The target is a bacterial HMA domain-containing protein.

Target sequence: MITVKWNVEELTCPSCIKKIESALLKQPGVQEVKVLFHSSQVKVRFDENLVQEEPLQSMLAKLGYPVLAGGGHGDGQAS

Starting antibody Fv, with heavy (H:) and light (L:) chains each numbered sequentially: VH: QVQLQESGPGLVKPSQTLSLTCSFSGFSLTNRRYGGGWIRQPSGKGLEWLAYIWGNDNIFYNPSLKSRLTISKDTSKNQVSLKITSVTAADTAVYFCARARGGSFDYWGQGTLVTVSS VL: DIQMTQSTSSLSASVGDRVTITCRASQRIKNFLAWYQQKPGKAVKLLIYYTDFLKSGVPSRFSGSGSGTDYTLTISSLQQEDFATYFCQQSMNRLWTFGQGTKLEIK

The predicted pose of the binder on its target:
């Protein structure tokens, strides 16, 4: 498992929390999603053997929450 | 710039152990997002995944062949190796190594033919 | 075990044609589908992963689509170098499996 934390465009509406978390959690291999609303960050824990980051970031962008340049890659910590 | 090259014996006798080595360049086998894997293709047939080993040392084998397979890596040489024990004519195939990344094999070697014959 | 079926084993087409190759999974695979190109004596090339993500360096005439159990690879304007065998592959779980392949031949 790898955990990443992505900076997204400013979150202005709390309803986005459930929208983001439910959409990403539906993907096989995604274990945990946490929206850090006040810092406009999305934390994702996923199975690196099954899932790549780019499709998950694309899902965020399609929901209206694109990941900002210069952030978006985790440390690759073993789980 | 990612390159993979298989090395193998060409000809192996029945009941012997087939040993294959893949040399990787352009990335590190310690990177957790990547793995080294083996796929084979018998003449005129489809592709069959055999095994992969990931940067975090996770190993997965095709269940139908698991008892005969051993995959390993040597990170100092940037190599992945596969052994297949007790080979028969059914193991005659072109053997490919490939880099695994979540969901796919994104770079492949050219393949090496292994023939099992007396 | 998830079986991948490419119902067409060979397909004839001419340069400039629009070509569609199909792949069906035995169960829903939630877009965990890749497409590969194989030519004799050459390394296999990844074209598309996760249904519609084009691998870097792959020409934009290649595209993917589909959902659930049914997936397609499309070549919008066939080139001479595109005559090859094409495989789909699922990655819904750790046991990755391939379709049988579709050979694209010169008409």
């Amino acid at each position: 498992m790898i955990t990443v934390k992505w900076n997204v465009e400013e979150l202005t509406c709390p309803s986005c929390i459930k929208k983001i978390e439910s959409a990403l959690l539906k993907q096989p291999g995604v274990q945990e999603v946490k929206v850090l609303f006040h810092s406009s960050q999305v934390k994702v824990r996923f199975d690196e053997n099954l899932v790549q980051e780019e499709p998950l970031q694309s899902m965020l962008a399609k929901l209206g929450y694109p990941v900002l340049a210069g952030g978006g890659h985790g440390d690759g910590q073993a789980s | 710039q990612v390159q993979l090259q298989e090395s193998g014996p060409g000809l192996v006798k029945p009941s012997q152990t087939l040993s294959l080595t893949c040399s990787f360049s352009g990335f590190s086998l310690t990177n957790r997002r990547y793995g080294g894997g083996w796929i084979r293709q018998p003449s005129g047939k489809g592709l069959e995944w055999l095994a992969y080993i990931w940067g975090n040392d996770n190993i997965f084998y095709n269940p139908s062949l698991k008892s005969r397979l051993t995959i390993s890596k040597d990170t100092s040489k940037n190599q992945v190796s596969l052994k297949i024990t007790s080979v028969t004519a059914a193991d005659t195939a072109v053997y490919f190594c490939a880099r695994a990344r979540g969901g796919s094999f994104d770079y492949w070697g050219q393949g090496t033919l292994v023939t099992v014959s007396s | 075990d998830i079986q991948m079926t490419q119902s067409t084993s060979s397909l004839s087409a001419s340069v400039g044609d629009r070509v569609t190759i199909t792949c069906r999974a035995s169960q829903r695979i939630k877009n965990f589908l890749a497409w590969y190109q194989q030519k004799p004596g050459k390394a296999v090339k990844l074209l598309i992963y996760y249904t519609d993500f084009l691998k870097s360096g792959v020409p934009s005439r290649f595209s993917g689509s589909g959902s659930g159990t049914d997936y397609t690879l499309t070549i919008s304007s066939l080139q001479q170098e595109d005559f090859a065998t094409y495989f789909c592959q699922q990655s819904m779980n750790r046991l990755w499996t391939f379709g049988q392949g579709t050979k694209l031949e010169i008409k």

All structures and binding effects here are computed rather than measured, so they may be mistaken.

## Trial 1

With H:W54→R and H:R101→Y, predicted affinity increases. In CDR-H2, the tryptophan rests against target N49, whereas arginine hydrogen-bonds to it and to the target's E48 backbone. In CDR-H3, tyrosine gives up the old hydrogen bond to target Q52 but keeps the packing and bonds to E54 and the E53 backbone. Both swaps are carried forward, although H:R32 loses its salt bridge to target E48.

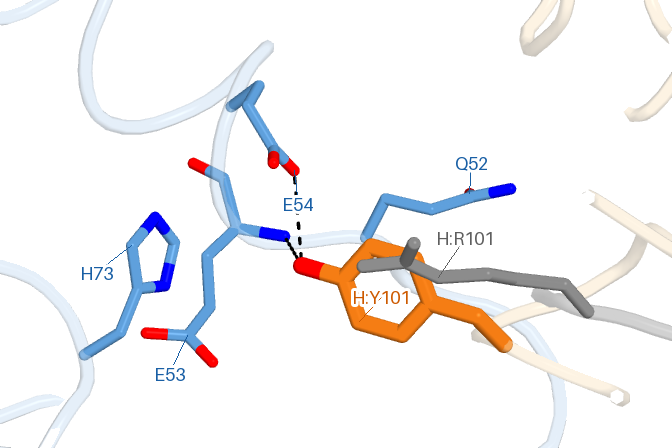
H:R101→Y, with the old side chain gray, the new one orange, and target Q52, E53, E54 and H73 blue. The close-ups each come from a single predicted structure, whose polar contacts are dashed; the text follows the consensus of the predictions, so the two can differ.

## Trial 2

Combining H:N58→K, H:F60→E and H:Y101→R makes predicted affinity fall. Arginine forms salt bridges with target E53 and E54, but neither new CDR-H2 residue holds onto the target, and several bonds to target D47 and E48 vanish as others form. Glutamate may be a poor replacement for a ring lying against N49 in this acidic loop.

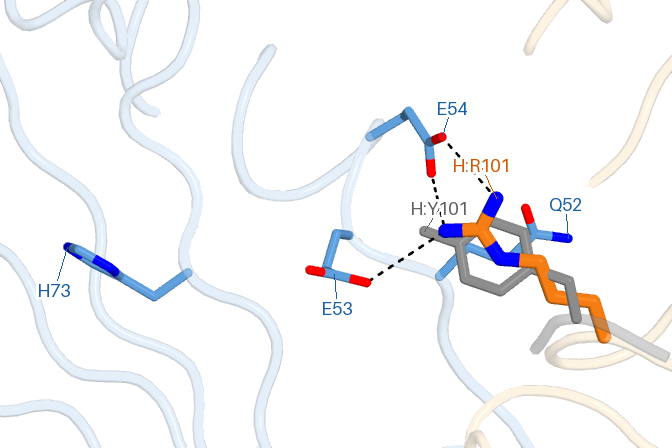
H:Y101→R beside target Q52, E53, E54 and H73.

## Trial 3

L:S91→T leaves predicted affinity about level. Serine only grazes target L50, and threonine grazes N49 as well, so the extra methyl group seems to add little. Serine stays.

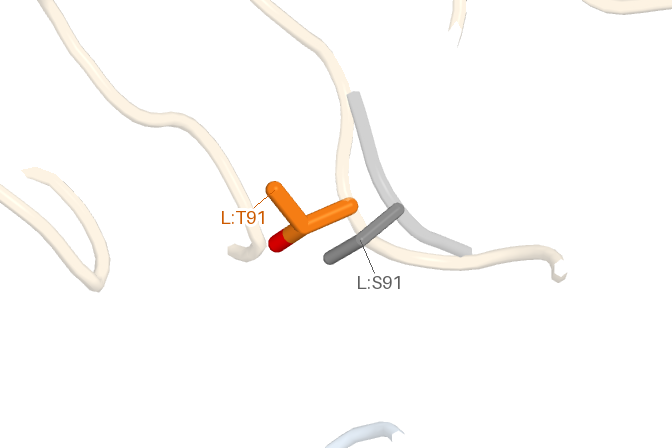
L:S91→T, with no target residue near enough to draw.

## Trial 4

After H:R54→L, L:Y49→L and L:R94→L, the modelled interface deteriorates sharply. All three leucines still touch the target, but their hydrocarbon side chains cannot replace the hydrogen bonds from H:R54 to target E48 and N49, or the salt bridge from L:R94 to target D47. This loop probably needs polar partners as well as packing.

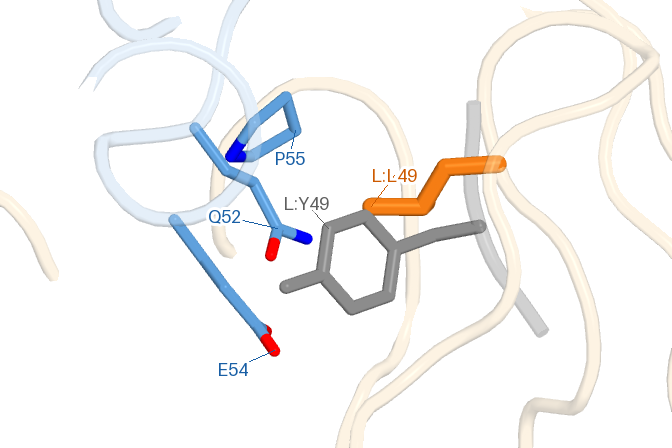
L:Y49→L beside target Q52, E54 and P55.

## Trial 5

Together, H:Y101→R, L:F32→L and L:R94→G leave predicted affinity essentially unchanged. Leucine covers target P28 and L50 as phenylalanine does. Glycine forfeits the salt bridge to target D47, while the new arginine pairs with E53 and E54, perhaps compensating. None of the swaps is kept.

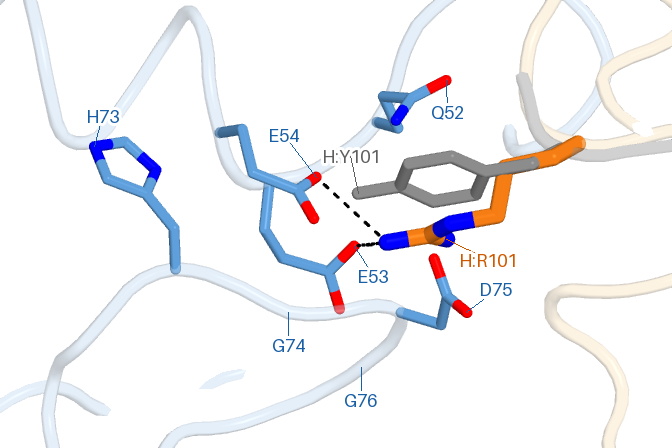
H:Y101→R with target Q52 to E54 and H73 to G76.

## Trial 6

The pair H:F60→E and L:R94→G is predicted to destabilize the complex greatly. Both old side chains lie against target N49, with the arginine also reaching D47 and L50, and neither replacement makes a lasting contact. Trial 5 tolerates the same glycine in different company, so the glutamate or the combined loss around N49 may be responsible.

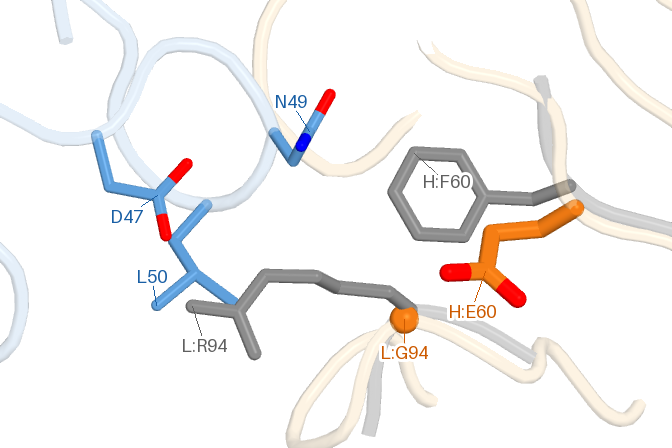
L:R94→G and H:F60→E near target D47, N49 and L50.

## Trial 7

With H:G102→I and H:G103→W, predicted affinity falls steeply. H:G102 skims target residues E48 to Q52, and H:G103 bonds backbone to backbone with target L50. The variant cannot be placed reliably, so its contacts are unknown, but bulky side chains plausibly prevent this close approach.

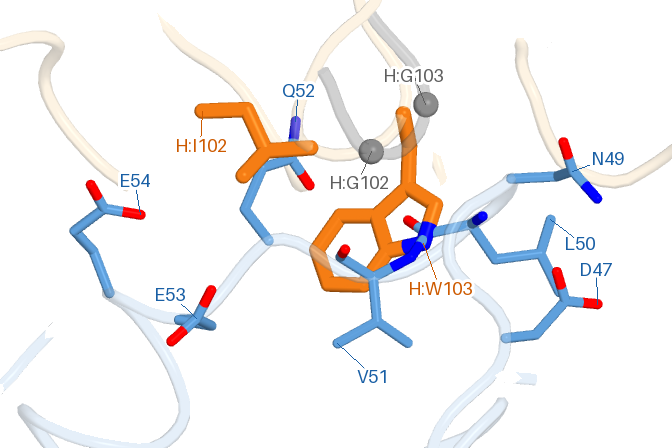
H:G102→I and H:G103→W laid onto the earlier design's pose, near target D47 and N49 to E54.

## Trial 8

H:N56→S is predicted to stabilize the complex. Asparagine and serine both hydrogen-bond to target E48 from CDR-H2, so the contacts do not explain the gain. Serine joins the best design so far.

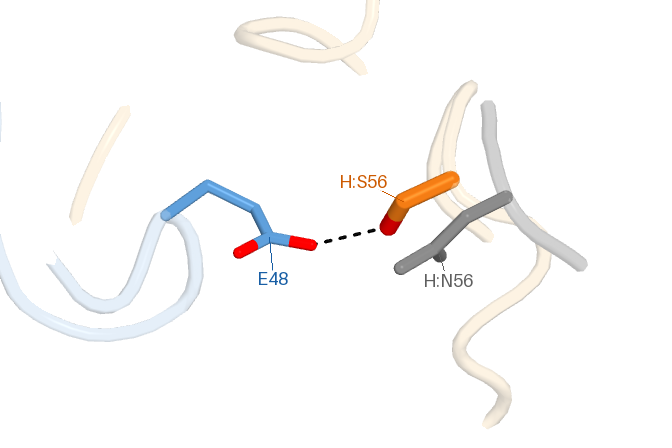
H:N56→S beside target E48.

## Trial 9

After H:A100→P, predicted affinity decreases markedly. Neither residue engages the target steadily. New hydrogen bonds form elsewhere with target N49 and Q52, while H:S56 loses its bond to target E48. The effect is probably indirect, with proline constraining the CDR-H3 backbone, and alanine stays.

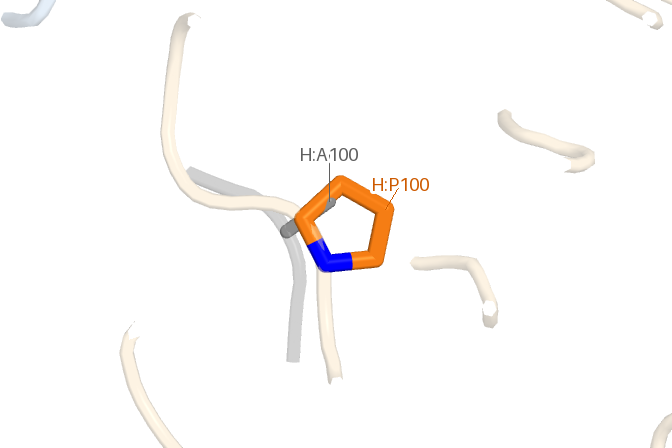
H:A100→P, with no target residue close enough to show.

## Trial 10

L:S91→K makes the modelled interface deteriorate severely. Like serine, lysine only brushes the target, but nearby L:R94 loses its salt bridge to target D47 and its packing against N49. A long, positively charged neighbor may displace that arginine, at a cost that new hydrogen bonds elsewhere do not repay.

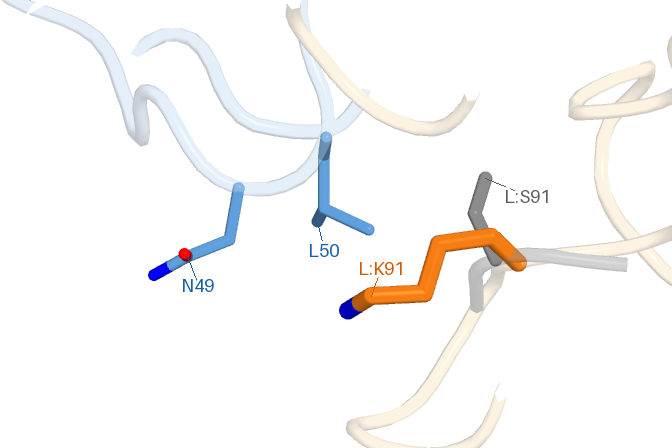
L:S91→K near target N49 and L50.

## Trial 11

On its own, H:Y101→R makes little difference to predicted affinity. Salt bridges to target E53 and E54 replace tyrosine's packing and hydrogen bond at E54, and H:G103 loses its backbone bond to target L50. Tyrosine is retained. Because reversing this half of trial 1 changes so little, H:W54→R is the likelier source of that earlier gain.

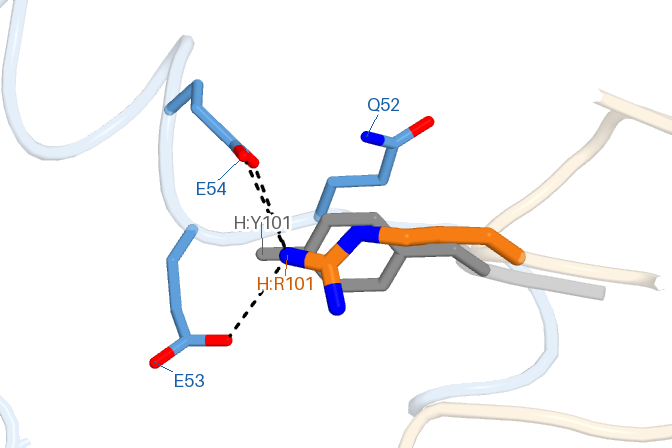
H:Y101→R beside target Q52, E53 and E54.

## Trial 12

When H:G102→S accompanies L:K30→G, predicted affinity decreases sharply. The swaps remove the lysine that leans on target P28 and add a side chain where CDR-H3 runs along the target loop. No dependable pose emerges. Even serine may be too large here, though the lost lysine could also matter.

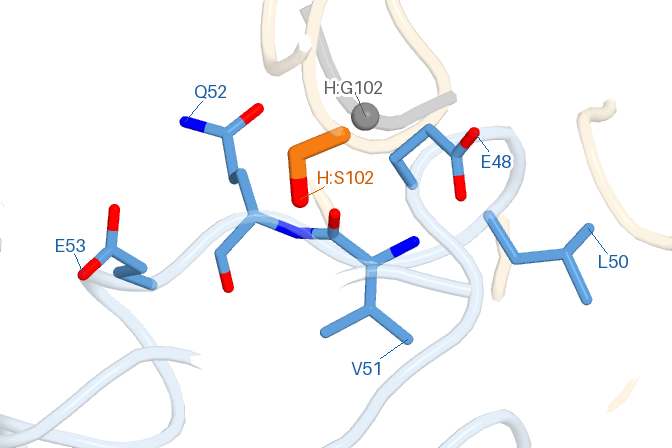
H:G102→S superimposed on the earlier design's pose, with target E48 and L50 to E53.

## Trial 13

H:R33→T with H:G102→K is predicted to destabilize the complex strongly, and again the binder's placement is uncertain. Threonine cannot reproduce the CDR-H1 arginine's salt bridges to target E53 and D75. Replacing H:G102 is also common to trials 7 and 12, which suggests a need for glycine, although none of these variants isolates it.

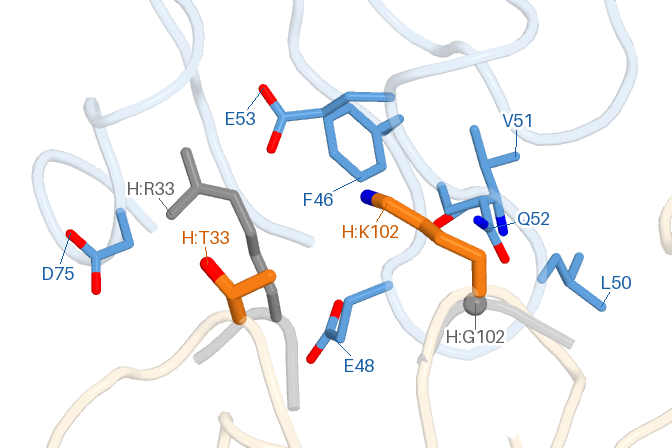
H:G102→K and H:R33→T laid onto the earlier design's pose, near target residues including E48, Q52, E53 and D75.

## Trial 14

With H:S56→Y, L:N93→D and L:W96→Y, the modelled interface improves. In CDR-L3, tryptophan hardly reaches target N49, whereas L:Y96 hydrogen-bonds to its backbone. L:D93, like the asparagine it replaces, has no stable contact, and H:Y56 gives up serine's bond to target E48. Elsewhere, H:Y52 settles against target N49 and H:R33 bonds to the target's G74 backbone.

A closer fit around N49 is a plausible explanation, but no single swap can take the credit. All three enter the best design so far.

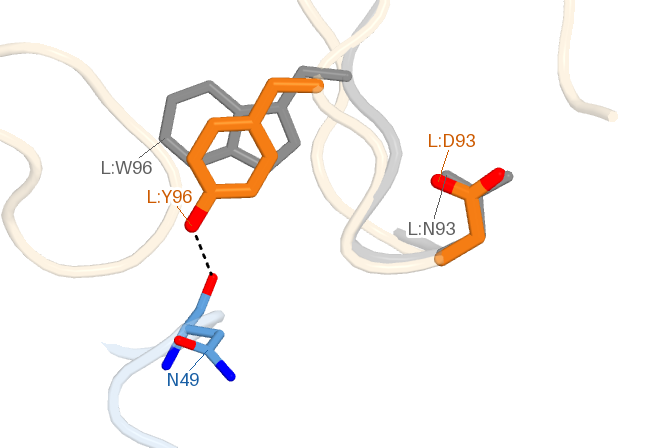
L:W96→Y and L:N93→D with target N49.

## Trial 15

Following H:R54→N and L:S91→W, predicted affinity falls. Asparagine hydrogen-bonds to target E48 and N49 but lacks arginine's packing against them. Tryptophan goes beyond serine's light touch, lying against target L50 and Q52 and bonding to the L50 backbone. Lost packing and lost CDR-H1 contacts with target G74 and A78 may outweigh these additions, and neither swap is kept.

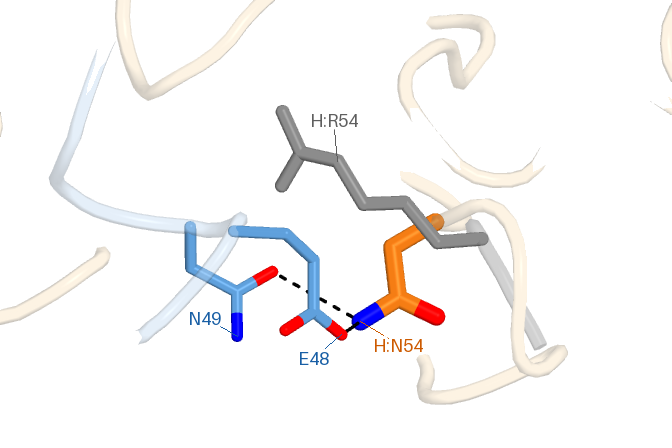
H:R54→N beside target E48 and N49.

## Trial 16

The swaps H:R32→Y, L:Y50→W and L:Y96→N bring a large decrease in predicted affinity. H:Y32 extends the old contact with target A78 to Q77, and L:W50 spreads from target P55 onto Q27, V51 and L56. The shorter L:N96, however, loses the bond to the target's N49 backbone. That loss may dominate, or the larger ring may fit poorly despite its added contacts.

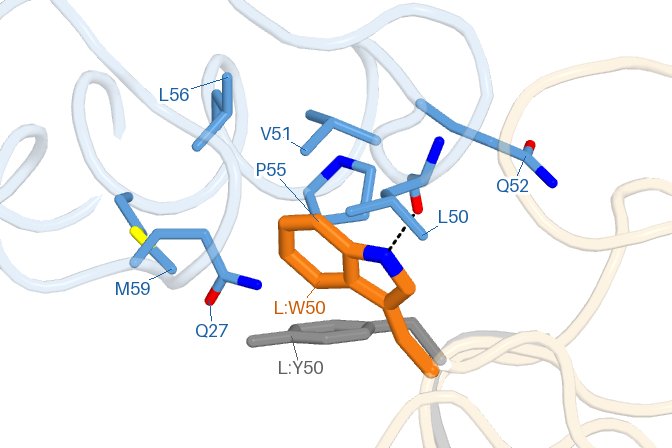
L:Y50→W among target Q27, L50, V51, Q52, P55, L56 and M59.

## The resulting design

The best design overall comes from trial 14, and its predicted affinity is far above that of the start. It carries H:W54→R, H:N56→Y (by way of serine), H:R101→Y, L:N93→D and L:W96→Y, and its interface is modelled with confidence.

Final sequence: VH: QVQLQESGPGLVKPSQTLSLTCSFSGFSLTNRRYGGGWIRQPSGKGLEWLAYIRGYDNIFYNPSLKSRLTISKDTSKNQVSLKITSVTAADTAVYFCARAYGGSFDYWGQGTLVTVSS VL: DIQMTQSTSSLSASVGDRVTITCRASQRIKNFLAWYQQKPGKAVKLLIYYTDFLKSGVPSRFSGSGSGTDYTLTISSLQQEDFATYFCQQSMDRLYTFGQGTKLEIK

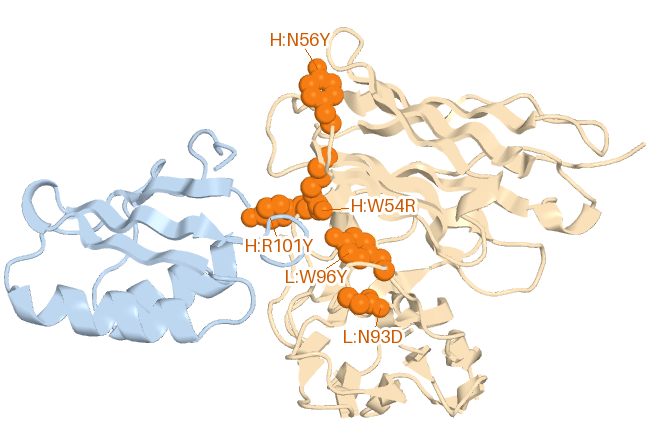
The whole final complex, with the target pale blue, the binder pale orange and side chains that differ from the start as orange spheres.

## What this target wants

The predictions favor a binder that follows the target's D47 to Q52 loop closely and supplies polar partners. H:R54, H:N58 and L:Y96 hydrogen-bond around target N49, while L:R94 pairs with target D47, a contact that appears dispensable in one combination. At the acidic start of the target helix, they favor H:R33 against E53 and either tyrosine or arginine at H:101. Light-chain aromatics cover target P28, L50 and P55.

Small residues appear to suit the center: glycine at H:102 and H:103, alanine rather than proline at H:100, and serine or threonine rather than lysine at L:91. The grouped swaps also argue, less directly, against glutamate at H:60 and against stripping polar contacts from around target N49. Larger side chains and extra contacts do not by themselves raise predicted affinity.